The target is a lipocalin-like domain-containing protein from Flavobacteriia. Its binding site consists mostly of strands, with some adjoining loop residues, and mixes hydrophobic and polar side chains. The binder is a 64-residue minibinder that faces this site with two helices.

Target sequence: MKTLSLKLLAFSLVIVASSCKKDDPEPSTPSNREKLSGNWELTDIDANGVISFMGQSIPFVTTNADIDQGSYFDFEMNPDEVEYDASATITVSAIQEFEIPYQQAGRGTWELQGRDSLFVTEDGQTTSYGILSWTDNRMILRSKQELDFGGQSFNATIEAVIER

Starting binder: SLSREEITDFLGGLMRRFLIAKYAKELAGSEEARREARRKIDEKSADNIRKLEAALEEMEKAAQ

Predicted structure:
């Protein structure tokens, strides 16, 4: 009688798959951060609100905006910073038409929340912008801003159109 | 309710503050630039007051 001995060959396979980075899949669609980044020109602005004085409320709406040439928002990535210098003369109507100067300049950090909100922090203060419309070359941003002129202040809803 | 004079004084003052802000560079400039800016502010302020008083008069007529 012959005894048959079967050896099970257990292959301990050490496959070191060294993939170089060139095998990484390429992104097929830009991220929202990538879509935001770059230089945008201010092309339109509305300021609407209420002037309050001694129990009276006088609503105002924008009737015209003259944007100063070269008004911009420049969004950088890594670090996520925005530099901006934007100015305009806004004509508003209340009891009659008059001009409001608009000037915003500075540098801050930015953070997107999906496609809905943009937050800009400058000197420890955060401004929240609602993103009302966003295409490849056009964006509408809404914020509430305080206008202060010689000790008088009032709140306005600002809607800005930026384009590239 | 506020009188026409009270509304005119408040809004006229506010409009003048906006004019001062508009000419801030000139007001910080040379003596000649400051004089010209002041003249423009005064002229435009007076015009704004005239227009405001006319608009308030029309509103009162429309109410009666």

Every structure and binding effect described here, however plausible, is a computed prediction and has not been measured.

## Positions 17, 48 and 51

What follows from the binder swaps Arg17→Lys, Asn48→Trp and Lys51→Arg? At the start, Arg17 in the first helix rests against target Gly150. In the second helix, Asn48 makes a backbone hydrogen bond to target Gln96, which Lys51 only grazes.

The variant outperforms the starting design in silico, and all three swaps are kept. Lys17 and Arg51 repeat the old contacts, while Trp48 lies against target Gln96 and Phe98 and hydrogen-bonds to the backbone of Glu97. Binder Leu14 also reaches target Phe98. Tryptophan's broad ring and hydrogen-bond donor plausibly suit this edge of the site, though its contribution is not isolated.

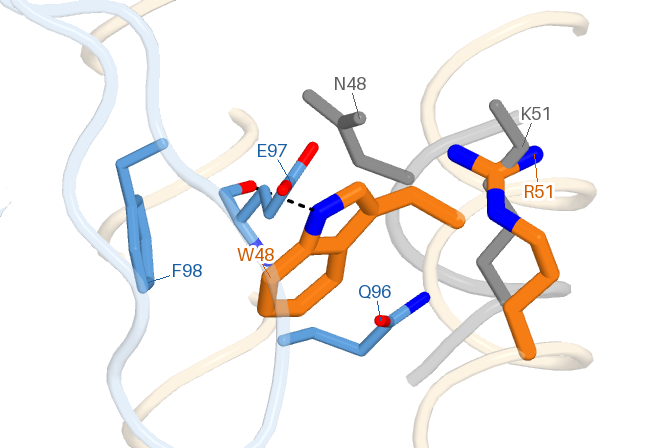
Asn48→Trp and Lys51→Arg beside target Gln96, Glu97 and Phe98, with old side chains gray, new ones orange and target residues blue. Each close-up shows one of several predicted models, with close polar atoms joined by dashes; the description keeps to bonds found in a majority of the models.

## Positions 15 and 17

Binder Met15 contacts target Phe98, and Lys17 contacts target Gly150. How do Met15→Val and Lys17→Gln fare?

The calculation strongly disfavors the pair, which is dropped. No reliable bound arrangement emerges, so there are no new contacts to read and neither swap can be singled out.

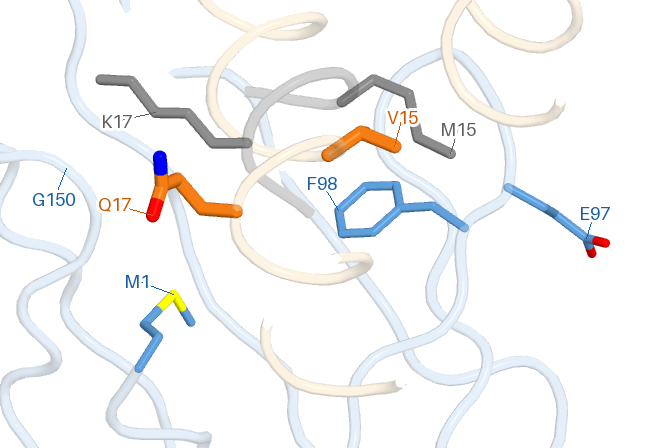
Met15→Val and Lys17→Gln with target Glu97, Phe98 and Gly150.

## Positions 10, 11 and 15

What if the first helix takes Phe10→Gln, Leu11→Tyr and Met15→Gln? Phe10 sits on target Ile51 and Phe53, Leu11 on target Ile58, Ile95 and Phe98, and Met15 on that same Phe98.

This variant is far inferior by the score, and the model cannot place it with confidence. Adding polar groups at three positions facing a hydrophobic surface is a likely cause.

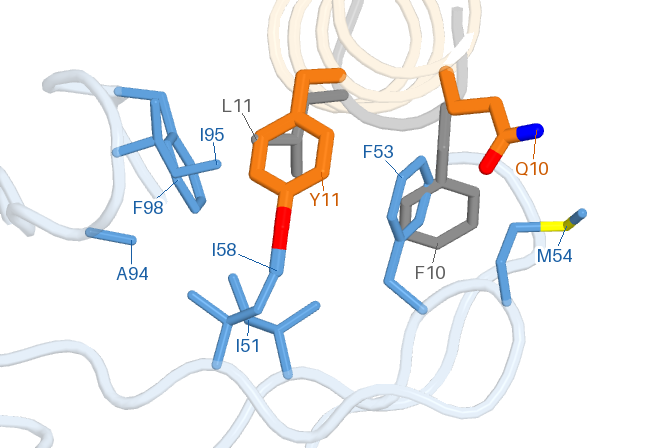
Phe10→Gln and Leu11→Tyr among target Ile51, Phe53, Ile58, Ile95 and Phe98.

## Positions 1 and 10

Binder Ser1 just brushes target Gln56, while Phe10 covers target Ile51 and Phe53. What do Ser1→Val and Phe10→Tyr do?

They underperform badly in silico, leaving the docking uncertain. Tyrosine's hydroxyl may be costly to bury among hydrophobic residues, although Val1 could share the responsibility.

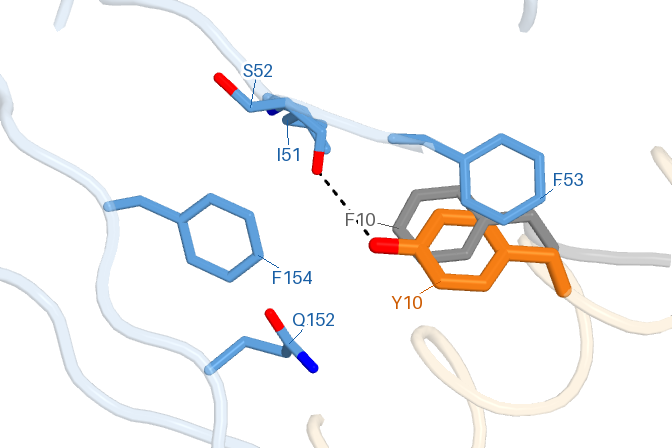
Phe10→Tyr near target Ile51, Phe53, Gln152 and Phe154.

## Position 59

How does Met59→Tyr alone affect the design? This methionine, in the second helix, leans on target Ile95.

The swap is heavily disfavored by the calculation, and no dependable complex is predicted. Perhaps a flexible methionine can mold itself around the target isoleucine where a rigid ring cannot.

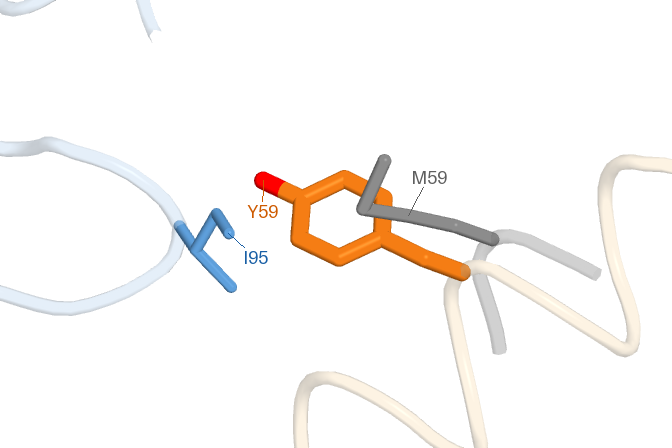
Met59→Tyr next to target Ile95.

## Positions 2 and 18

Leu2, in the binder's opening loop, touches target Phe53 and Gln56. Phe18, in the first helix, lies against target Ile100, Phe149 and Gly150. What comes of Leu2→Val with Phe18→Ser?

The result is far superior by the score and becomes the best design so far. Val2 keeps the same partners. Ser18 contacts target Phe98 and Phe149 and hydrogen-bonds to the backbone of Glu99. Binder Glu6 now meets target Phe53 and Met54, and binder Phe10 reaches target Ile58, although the Leu14 contact with target Phe149 and the Trp48 contact with target Phe98 disappear. A small polar residue may let the helix settle against the strand, but this variant cannot separate the two swaps.

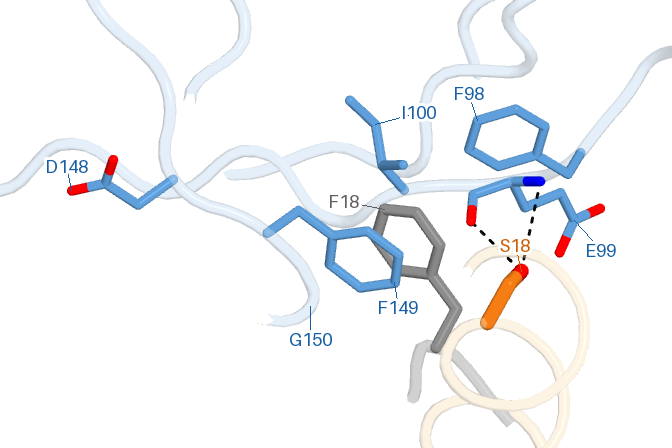
Phe18→Ser with target Phe98, Glu99, Ile100, Phe149 and Gly150.

## Positions 7, 18 and 51

How do Ile7→Leu, Ser18→Leu and Arg51→Tyr compare? Binder Ile7 lightly touches target Phe53, Gln56 and Ile95. Ser18 bonds to the target's Glu99 backbone, and Arg51 by now has a backbone hydrogen bond to target Gln96.

The variant underperforms by a wide margin in silico and has no trustworthy pose. Leucine cannot supply serine's hydroxyl bond, which is one possible reason among three simultaneous changes.

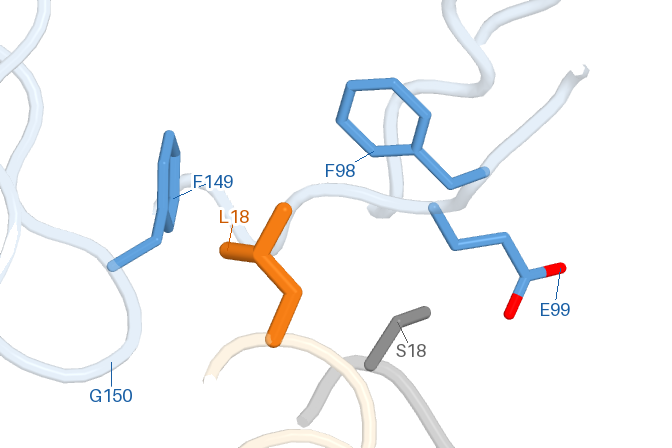
Ser18→Leu near target Phe98, Glu99 and Phe149.

## Positions 22 and 55

Binder Lys22 now hardly reaches target Glu99, and Ala55 only skims target Ile95 and Gln96. What happens with Lys22→His and Ala55→Met?

The score is about level, so neither is kept. His22 hydrogen-bonds to target Glu99, and Met55 fills in against target Ile95 and Gln96. However, binder Arg51 loses its bond to target Gln96 as Trp48 gains one, and Leu14 and Trp48 each give up a packing contact. Gains and losses may simply cancel.

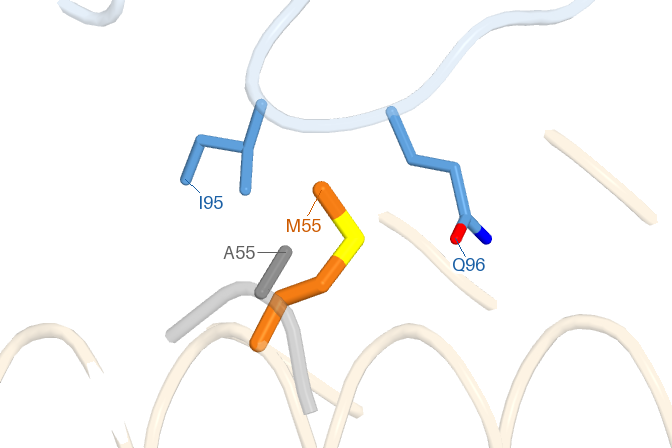
Ala55→Met beside target Ile95 and Gln96.

## Positions 6, 7 and 17

What is the effect of Glu6→Asp, Ile7→Phe and Lys17→Val? Glu6 rests on target Phe53 and Met54, with Ile7 loosely placed nearby. Lys17 lies along target Phe149 and Gly150, hydrogen-bonding to the glycine's backbone.

By the score, this set is much inferior, and its placement is unreliable. Shorter side chains at 6 and 17 may fall short of their partners, or the ring at 7 may crowd the interface.

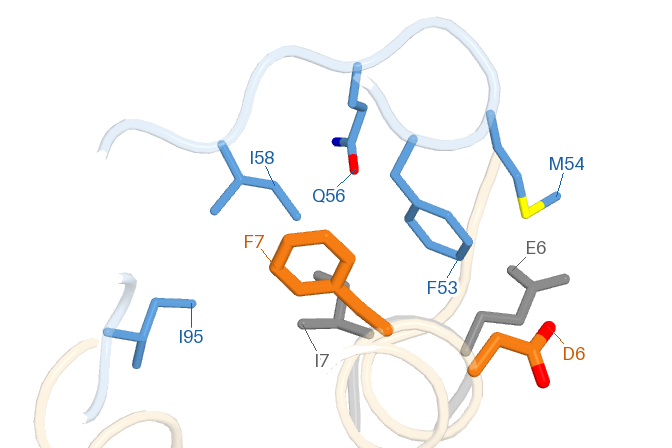
Glu6→Asp and Ile7→Phe, laid onto the earlier design's pose, near target Phe53, Met54, Gln56 and Ile95.

## Position 14

Binder Leu14 nestles against target Phe98, Gly150 and Gln152. What does its isomer do, in Leu14→Ile?

The calculation disfavors it. Ile14 contacts target Phe98, Phe149 and Gln152, and binder Leu11 and Trp48 gain target Phe98. But binder Lys17 loses both its contact with target Phe149 and its bond to Gly150, and binder Phe10 leaves target Ile58. Branching closer to the backbone probably shifts how the helix sits.

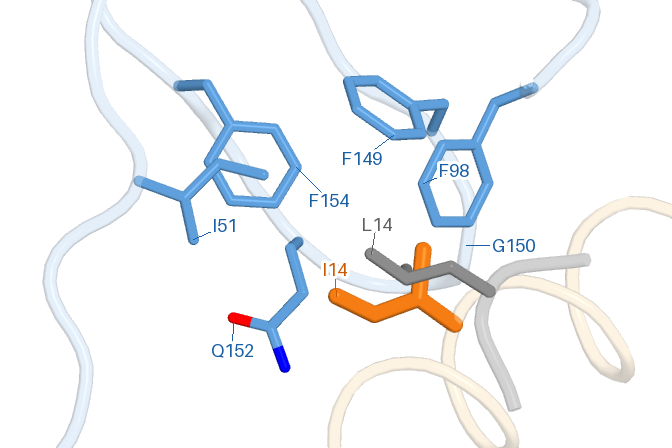
Leu14→Ile among target Phe98, Phe149, Gly150 and Gln152.

## Positions 18 and 51

Where do Ser18→Ala and Arg51→Lys leave the design? The old residues hydrogen-bond to target Glu99 and Gln96, respectively, and Ser18 also touches target Phe98 and Phe149.

The variant underperforms in silico. Ala18 retains only target Phe149, Lys51 merely grazes target Gln96, and packing rearranges around binder Phe10, Leu11 and Leu14. Losing both hydrogen bonds is the likely cost, suggesting that small size at 18 may not be enough.

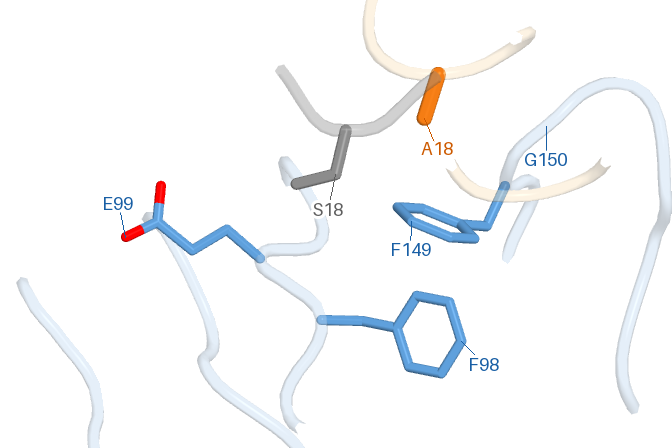
Ser18→Ala with target Phe98, Glu99 and Phe149.

## Position 13

Gly13, in the first helix, has no persistent contact with the target. What does Gly13→Gln change?

The calculation has no clear preference, and glycine stays. Gln13 finds no steady partner either. Glutamine generally suits a helix better, but no benefit shows here.

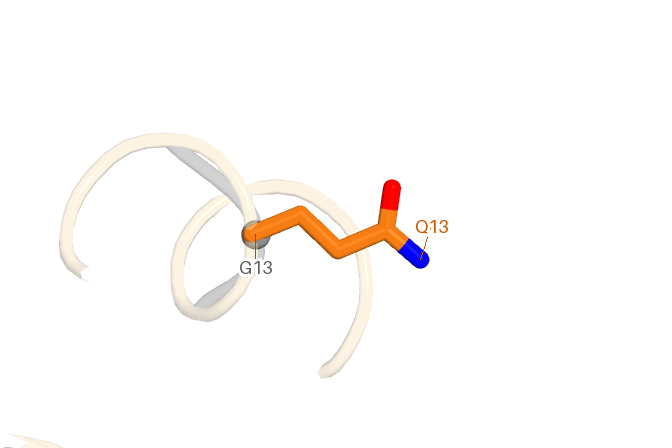
Gly13→Gln, with no target residue close enough to be drawn.

## Positions 7, 18 and 56

What about Ile7→Leu, Ser18→Arg and Leu56→Thr? Binder Ile7 is at the fringe of contact, Ser18 sits by target Phe98, Glu99 and Phe149, and Leu56 presses on target Ile95.

The combination is strongly disfavored by the calculation, with no convincing docked structure. Arginine may be too large for serine's place, and threonine offers the target isoleucine less hydrophobic surface. Neither idea is tested separately.

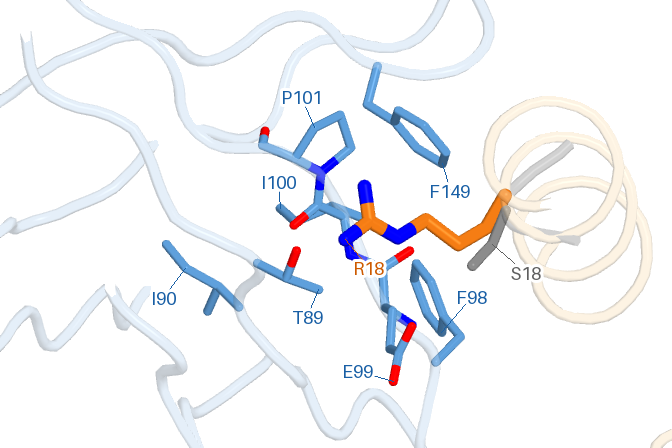
Ser18→Arg, laid onto the earlier design's pose, near target Phe98, Glu99, Ile100 and Phe149.

## Positions 48 and 62

Binder Trp48 lies on target Gln96 and Glu97 and bonds to the latter's backbone, while Ala62 makes no lasting contact. How do Trp48→Phe and Ala62→Glu perform?

They prove far inferior by the score. Phe48 touches target Gln96 and Phe98 without the hydrogen bond, and Glu62 remains unengaged. Binder Lys22 gains a salt bridge to target Glu99, but Phe10, Lys17 and Ser18 each lose a contact. The missing tryptophan ring NH is the likelier explanation, though an indirect effect of Glu62 remains possible.

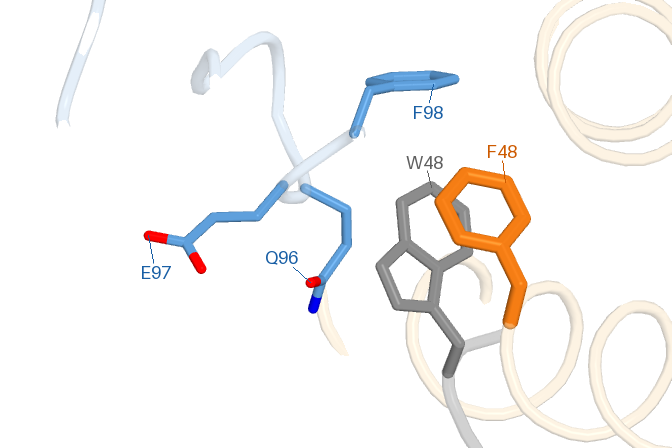
Trp48→Phe against target Gln96, Glu97 and Phe98.

## Position 15

What happens when Met15→Arg replaces the binder methionine resting on target Phe98?

The variant performs about the same in silico and is not adopted. Arg15 only brushes target Phe98, so close packing from this position appears dispensable in this design.

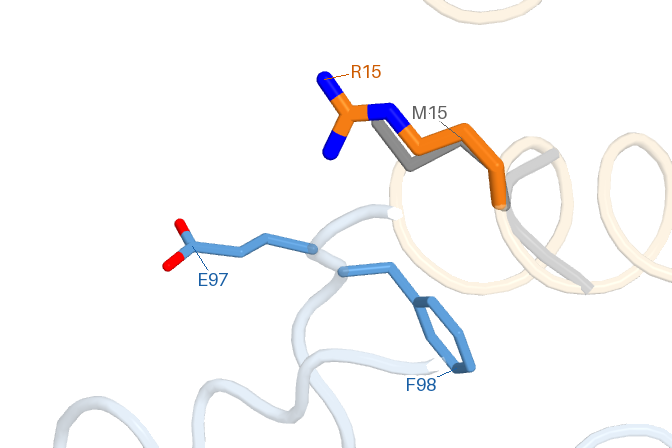
Met15→Arg near target Glu97 and Phe98.

## Position 21

Ala21, in the first helix, has no stable contact with the target. What does Ala21→Val bring?

The calculation favors it, making this the best design so far. Val21 lightly touches target Pro101 and Phe149, and binder Trp48 regains target Phe98. A little more hydrophobic bulk may close the edge of the interface, although such faint contacts are only a partial explanation.

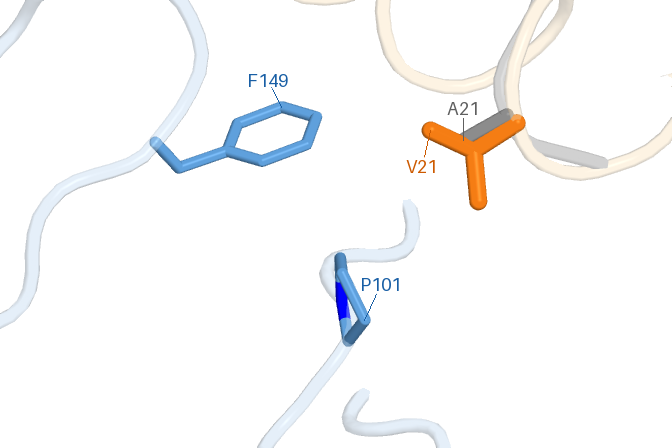
Ala21→Val beside target Pro101 and Phe149.

## Position 18

What does Ser18→Phe do on its own? The serine contacts target Phe98 and Phe149 and bonds to the Glu99 backbone.

It underperforms sharply in silico. Phe18 packs against target Phe98, Ile100 and Phe149 but makes no such bond. Binder Leu14 gains target Phe154, while binder Trp48 loses its packing on target Glu97. This single swap shows that serine matters, probably through both its compact size and its hydroxyl.

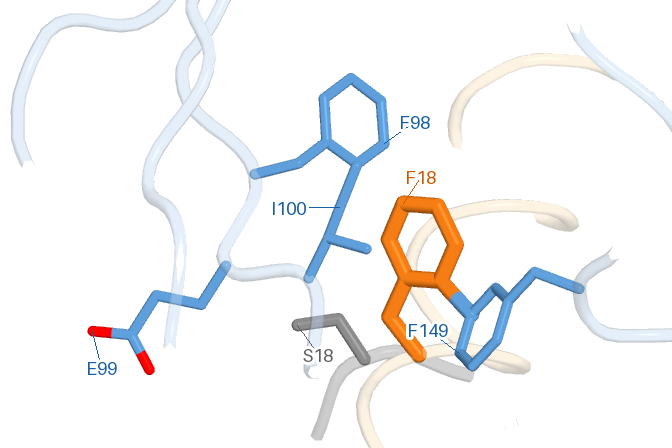
Ser18→Phe among target Phe98, Glu99, Ile100 and Phe149.

## Positions 17 and 55

Binder Lys17 contacts target Phe149 and bonds to the Gly150 backbone, while Ala55 scarcely meets target Ile95. How do Lys17→Asn and Ala55→Tyr fare?

The pair is much inferior by the score. Asn17 keeps target Phe149 but loses Gly150. Tyr55 packs on target Ile95, yet binder Trp48 loses packing on target Glu97 and Phe98 while gaining a backbone bond to Gln96, which binder Leu52 no longer touches. Asparagine may be too short, tyrosine may displace its neighbors, or both.

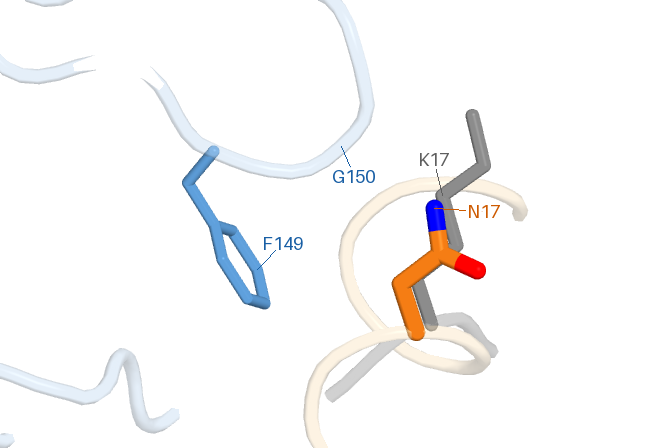
Lys17→Asn near target Phe149 and Gly150.

## What this target wants

The best design overall carries Leu2→Val, Arg17→Lys, Phe18→Ser, Ala21→Val, Asn48→Trp and Lys51→Arg. It is far superior to the start by the score, and its interface is predicted with confidence.

Final binder: SVSREEITDFLGGLMRKSLIVKYAKELAGSEEARREARRKIDEKSADWIRRLEAALEEMEKAAQ

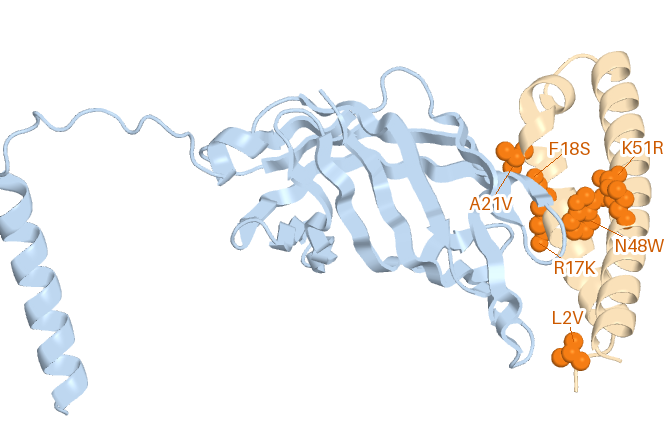
The whole final complex, with the target pale blue, the binder pale orange and side chains that differ from the start as orange spheres.

The predictions favor hydrophobic packing combined with a few hydrogen bonds to the target's backbone. Binder Phe10 covers target Ile51, Phe53 and Ile58, with binder Val2 and Glu6 also on target Phe53. Binder Leu11, Leu52, Leu56 and Met59 gather around target Ile95. Position 14 prefers leucine to isoleucine against target Phe98, and position 21 prefers valine to alanine.

The backbone bonds appear to need a long lysine at binder position 17 for target Gly150, a small serine at 18 for target Glu99, and tryptophan at 48 for target Glu97. Positions 13 and 15 tolerate glutamine and arginine, respectively, without gain.

The calculations argue most directly against phenylalanine at 18, tyrosine at 59 and isoleucine at 14. On the weaker evidence of combined swaps, they also discourage polar groups at 10, 11 and 56, shorter side chains at 17, and added contacts that come at the expense of those backbone bonds.